Interviewer: The binder covers a largely helical surface of NrdH-redoxin from Actinomycetota, where a hydrophobic patch lies among arginines and lysines.

The target sequence is: MTTGNDDGVVVYWRPGCVFCAALLTRLRFTKLRYTKVNIWKDPEAAAYVRSVADGNETVPTVTVAGEAMVNPSRKRVLEAVATRAPHLLPE

The starting design, a 90-residue minibinder, is: SKLELLRRAFDAAEELAGDRASPEFRRFHREFFSVMAREMEEEGMSEEEILGHAAVVYAFAVLGGDEFFEALDNPELFEAYMDLIRRRIQ

How do they meet?

Designer: Every structure and binding outcome here is inferred by computation, not measured. The binder's second helix lies across target V18, F19, A21 and A22, and its third covers T25. Its fourth reaches target W13, L24 and K36, and its fifth meets R28 and F29. Binder glutamates pair with target R26 and R74.

Interviewer: Each step edits the best binder so far, called the template. If F78I were built, would it beat the starting design?

Designer: Probably not; they are predicted to be even. In helix 5, binder F78 rests against target R28 and F29, while isoleucine reaches only R28. Elsewhere, binder F69 gains a backbone hydrogen bond to target K36. The ring at 78 appears dispensable, and the start remains the template.

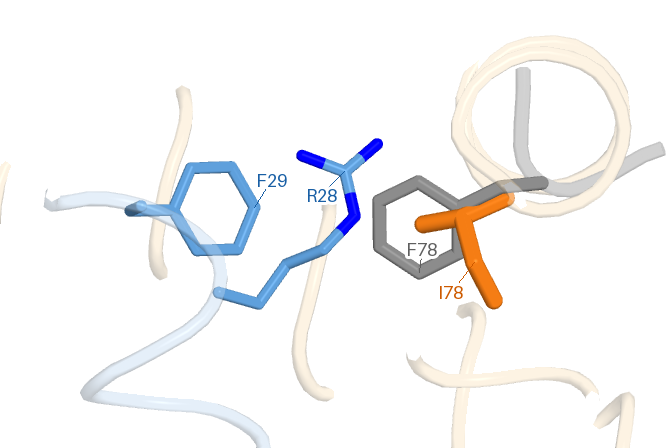
F78I beside target R28 and F29, with the old side chain gray, the new one orange and target residues blue. These views use one predicted model apiece and draw its polar contacts as dashes; some don't hold up in repeat predictions, and the text doesn't count them.

Interviewer: Is the binder worse after E43D/E49I?

Designer: No, it is predicted to bind about the same, so neither edit is kept. The shorter acid at binder position 43, ending helix 2, switches its salt bridge from target R26 to R74. In helix 3, I49 gives up bridges to both arginines but still touches target F29.

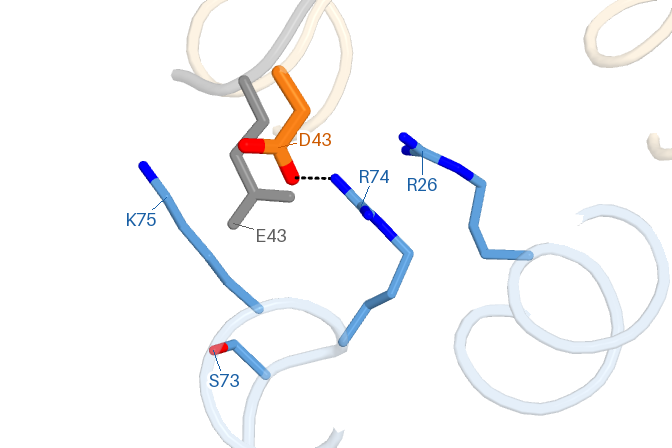
E43D with target R26, S73, R74 and K75.

Interviewer: What should V35L/F78D do to complex formation?

Designer: It is predicted to be unaffected, and the template stays. In helix 2, L35 adds target V18 to the existing F19 contact, while binder F32 loses V18. D78 trades packing against target R28 and F29 for a salt bridge to R28. These exchanges may offset one another.

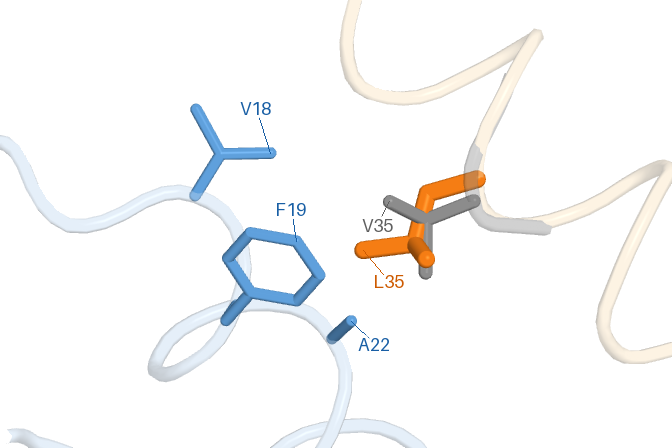
V35L with target V18, F19 and A22.

Interviewer: Will the target be bound less tightly after D73N?

Designer: No, about equally tightly in the prediction. Binder D73, in helix 4, forms a salt bridge with target K36, which the neutral asparagine only grazes. That charge pair seems to contribute little, perhaps because water competes for both partners. The template keeps D73.

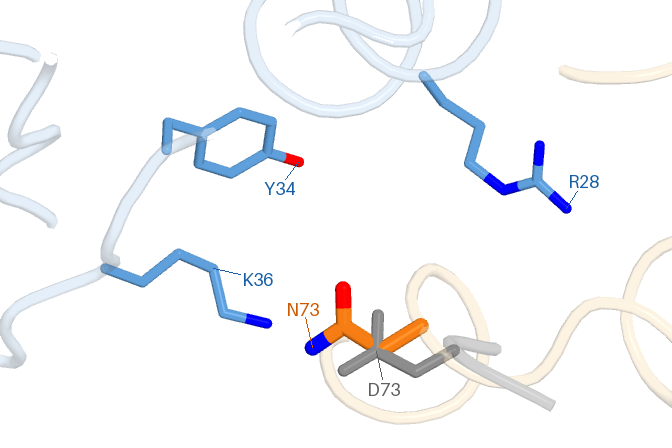
D73N with target R28, Y34 and K36.

Interviewer: Does E31G/D73P give the target a stronger partner?

Designer: No, a weaker one is predicted, so both edits are dropped. Glycine in helix 2 nearly loses the contact E31 makes with target V18. Proline touches target K36 without the salt bridge. New contacts, including a bridge from binder E79 to target R28, do not make up the difference. Both glycine and proline can destabilize helices, so either could be responsible.

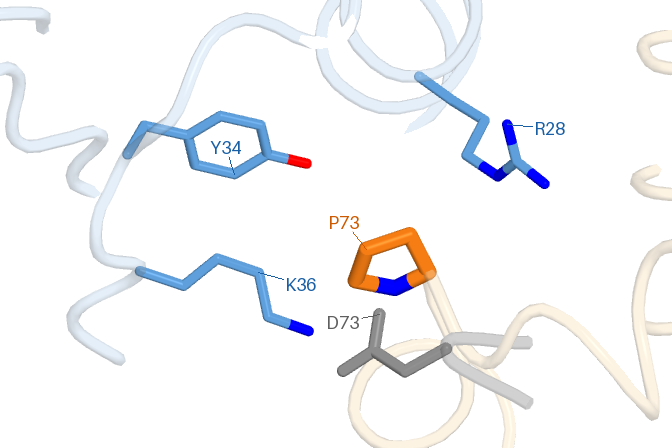
D73P with target R28, Y34 and K36.

Interviewer: Would an L72R variant outdo the template?

Designer: Probably not; their modelled binding is level. Binder L72, in helix 4, has a backbone hydrogen bond to target R28, whereas arginine bonds to target Y34. One polar link replaces another, and the edit is set aside.

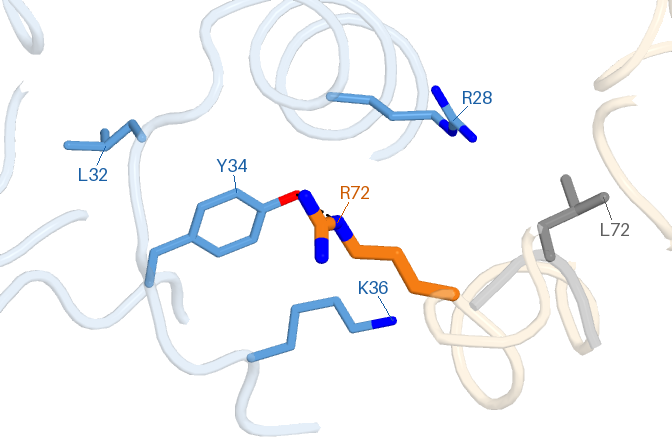
L72R with target R28, L32, Y34 and K36, the old binder overlaid on the new pose.

Interviewer: Does H53Q make a worse binder?

Designer: No, predicted binding is much the same. From helix 3, histidine lies against target T25 and R26, and glutamine retains only T25. The ring's contact with that arginine looks expendable, but with no gain, H53 stays.

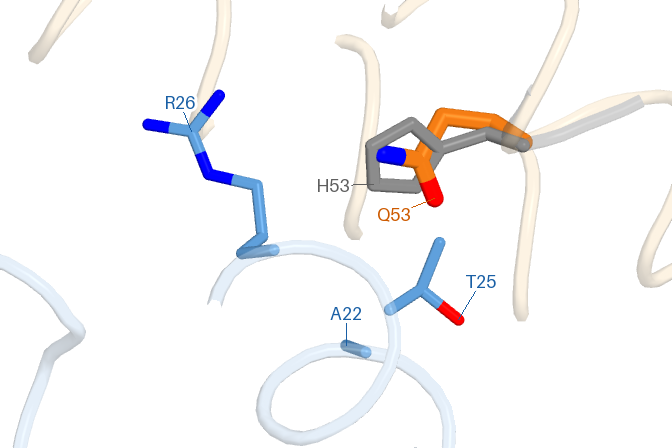
H53Q with target A22, T25 and R26.

Interviewer: How would M45I/F78L affect complex formation?

Designer: No real change is predicted. Binder M45 reaches from a loop to target R26, which the shorter isoleucine hardly meets. L78 keeps target R28 and loses F29, again suggesting that position 78 need not be aromatic. Neither edit carries forward.

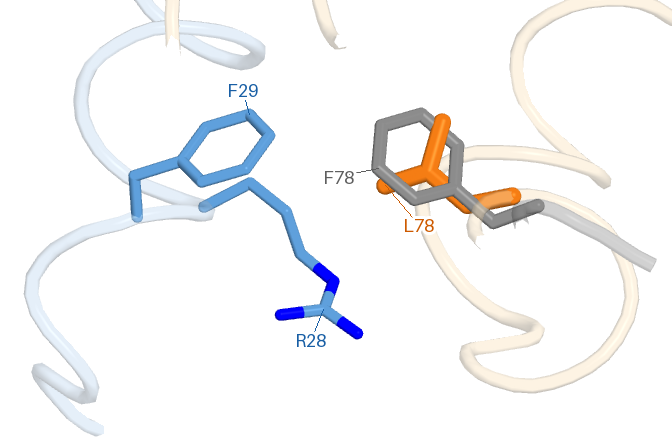
F78L with target R28 and F29.

Interviewer: Is the target held less tightly after F32I?

Designer: No, the computed hold is similar, and the template stands. Binder F32, in helix 2, spans target V18, A21 and A22, while isoleucine meets just V18. The contacts do not explain why losing that coverage costs so little.

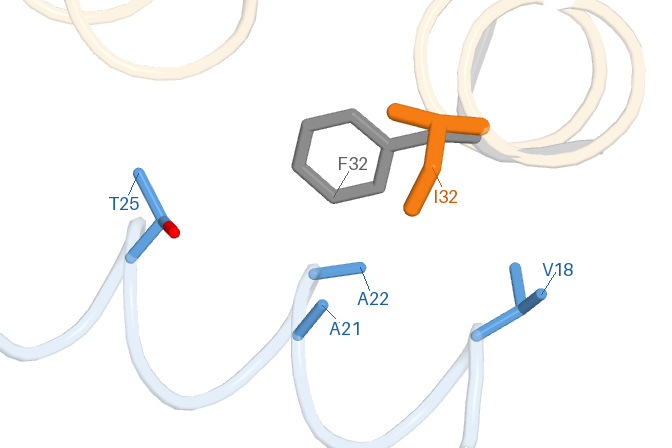
F32I with target V18, A21, A22 and T25.

Interviewer: Does E49M offer the target a stronger partner?

Designer: No, an equivalent one is expected, so E49 stays. Methionine preserves the packing against target F29 but cannot form salt bridges with R26 and R74. As in the step with isoleucine here, this template appears to tolerate a neutral side chain.

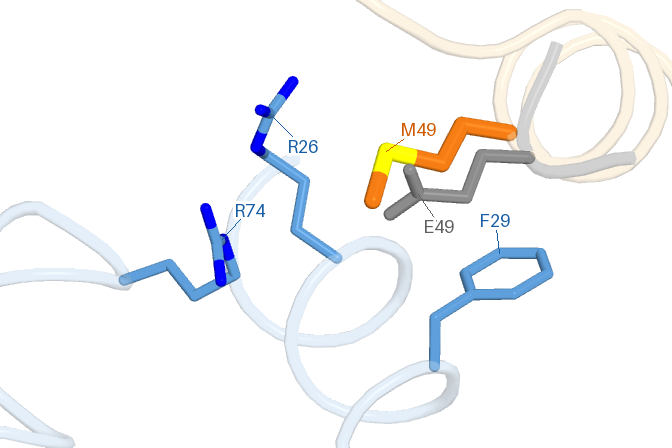
E49M with target R26, F29 and R74.

Interviewer: Suppose V35A were built. Would it beat the template?

Designer: Probably not; the prediction is a tie, and valine stays. Even alanine reaches target F19 from this helix 2 position, so a small side chain seems sufficient.

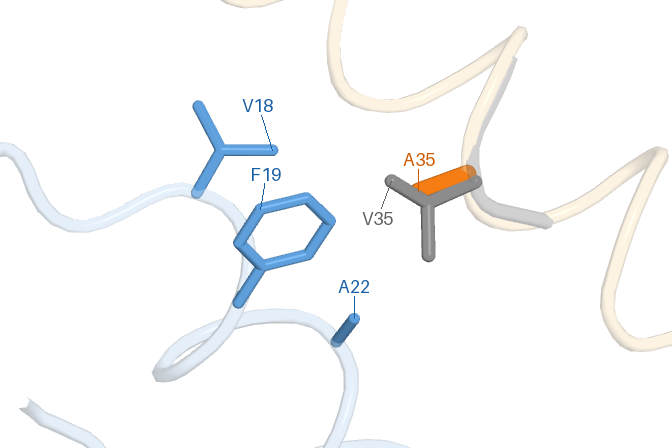
V35A with target V18, F19 and A22.

Interviewer: Is the binder worse after F69I?

Designer: No, it is predicted to bind better, and this becomes the template. In helix 4, F69 contacts target W13, A21, L24 and K36. Isoleucine keeps the hydrophobic partners and lets go of K36, while binder D66 loses target P15. A smaller, branched hydrophobe may fit this patch more comfortably than a rigid ring.

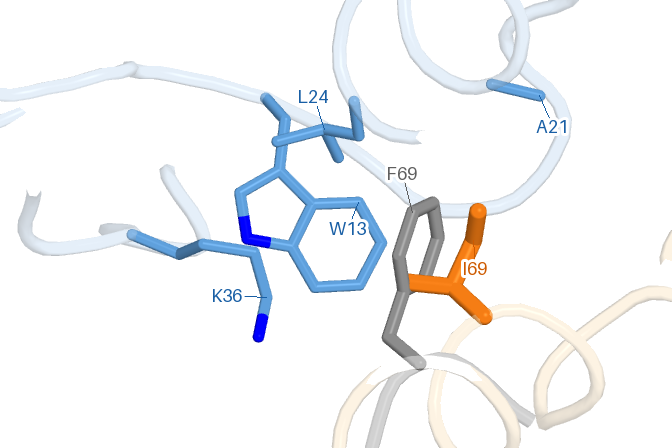
F69I with target W13, A21, L24 and K36.

Interviewer: What is the forecast for complex formation with M36V?

Designer: It is predicted to be favored, so V36 joins I69 in the template. Methionine in helix 2 touches target A22, whereas valine has no lasting target contact. The contacts alone do not explain the gain, though removing a long, flexible side chain might let the helix settle more easily.

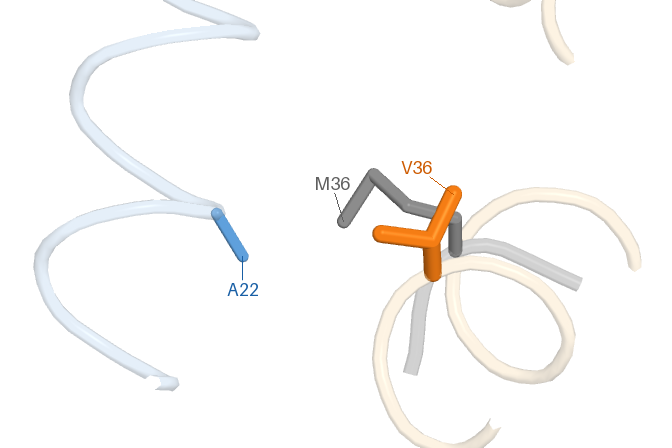
M36V with target A22.

Interviewer: Will F68E loosen the hold on the target?

Designer: No, it is modelled as about equally tight. Binder F68, in helix 4, leans on target A21, while glutamate hydrogen-bonds to the backbone of target G16 in a nearby loop. The polar contact may compensate for the lost packing. The edit is not kept.

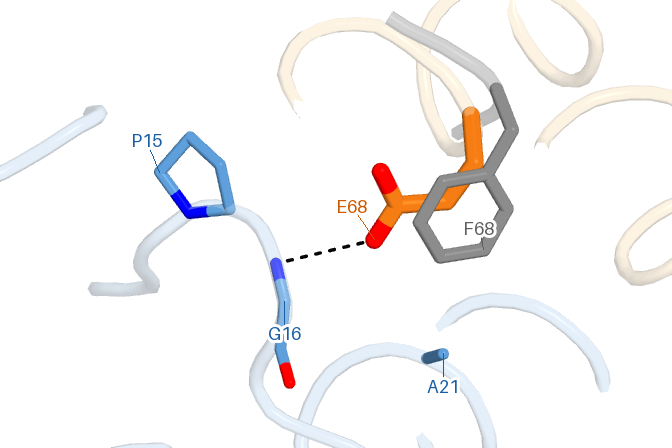
F68E with target P15, G16 and A21.

Interviewer: Would V35E/I69V make a stronger partner?

Designer: No, a comparable one is predicted, leaving the template unchanged. Binder E35 still meets target F19, presumably through the carbon portion of its side chain. V69 keeps target W13 and picks up K36 but loses A21 and L24. This step does not separate the two effects.

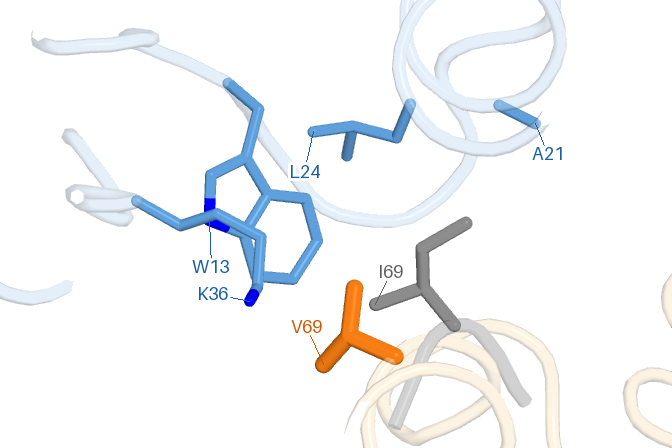
I69V with target W13, A21, L24 and K36.

Interviewer: If V57L/F68L were built, would it surpass the template?

Designer: Most likely yes, by prediction, and both edits carry forward. Binder position 57, in helix 3, has no persistent target contact before or after, and L68 gives up target A21. Meanwhile, binder E70 gains packing against target W13 and a salt bridge to K41, while binder L72 loses packing against target L24 and R28. Helix 4 may be shifting, but neither edit can take the credit alone.

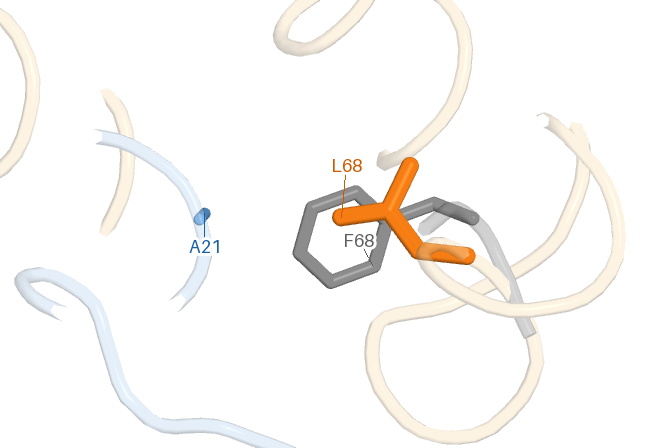
F68L with target A21.

Interviewer: Does E49K leave the binder worse than this template?

Designer: Yes, it is predicted to bind far worse, and the edit is rejected. Lysine still touches target F29, but the salt bridge to R74 goes. Binder G44 and M45 lose target R26, and binder E70 loses target W13. A positive charge near two arginines probably brings repulsion that outweighs new bridges from binder E39 and E43 to target R26 and R74, respectively.

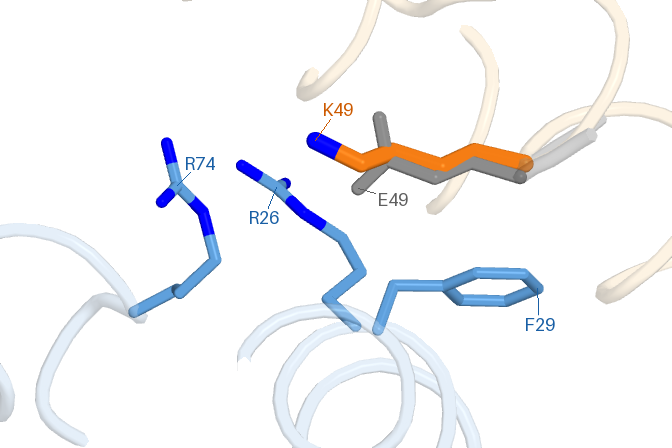
E49K with target R26, F29 and R74.

Interviewer: How should R38I/E49M affect complex formation?

Designer: It is predicted to be disfavored, so the template stays. In helix 2, I38 loses the arginine's faint contact with target F19. M49 keeps target F29 without the R74 bridge, and binder M45 and H53 lose target R26 as binder E39 gains it. E49M alone is neutral in the starting design, so the cost could come from R38I, the pairing, or a greater reliance on E49 in this template.

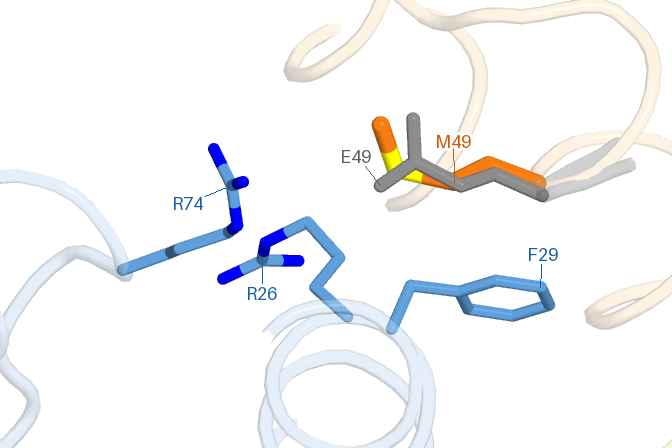
E49M with target R26, F29 and R74.

Interviewer: Which design comes out best overall?

Designer: The one carrying M36V/V57L/F68L/F69I. It is predicted to bind far better than the start, with a confidently modelled interface.

Its sequence is: SKLELLRRAFDAAEELAGDRASPEFRRFHREFFSVVAREMEEEGMSEEEILGHAAVLYAFAVLGGDELIEALDNPELFEAYMDLIRRRIQ

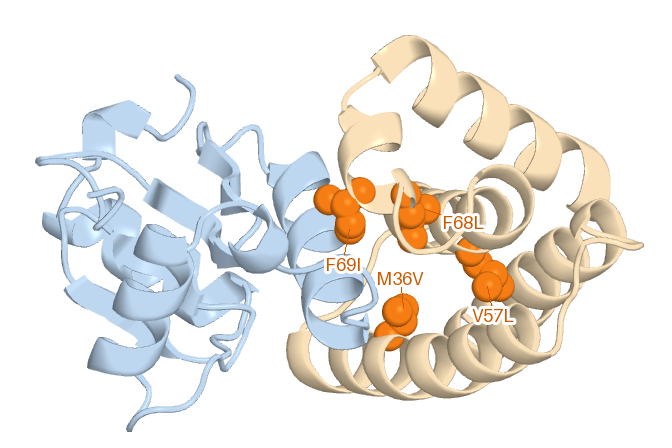
The final complex, with the target pale blue, the binder pale orange and side chains that differ from the start as orange spheres.

Interviewer: What does this target want from a binder?

Designer: The predictions favor hydrophobic coverage without excess bulk. Binder F28, E31, F32 and V35 cover the target patch from V18 to A22, and binder H53 and V56 cover target T25. Against target W13, A21 and L24, isoleucine is preferred to phenylalanine at binder position 69. Valine is preferred to methionine at 36, and leucines at 57 and 68 are favored as a pair, although these three make no steady target contact.

Around that patch, the favored design offers acids to the target's positive charges: binder E43 to R26, E49 to R74, E70 to K41 and D73 to K36. Some bridges appear dispensable in the starting design, and binder positions 35 and 78 tolerate varied side chains. The predictions argue most strongly against lysine at 49, and also against the pairs R38I/E49M and E31G/D73P, the latter putting glycine and proline into helices that contact the target.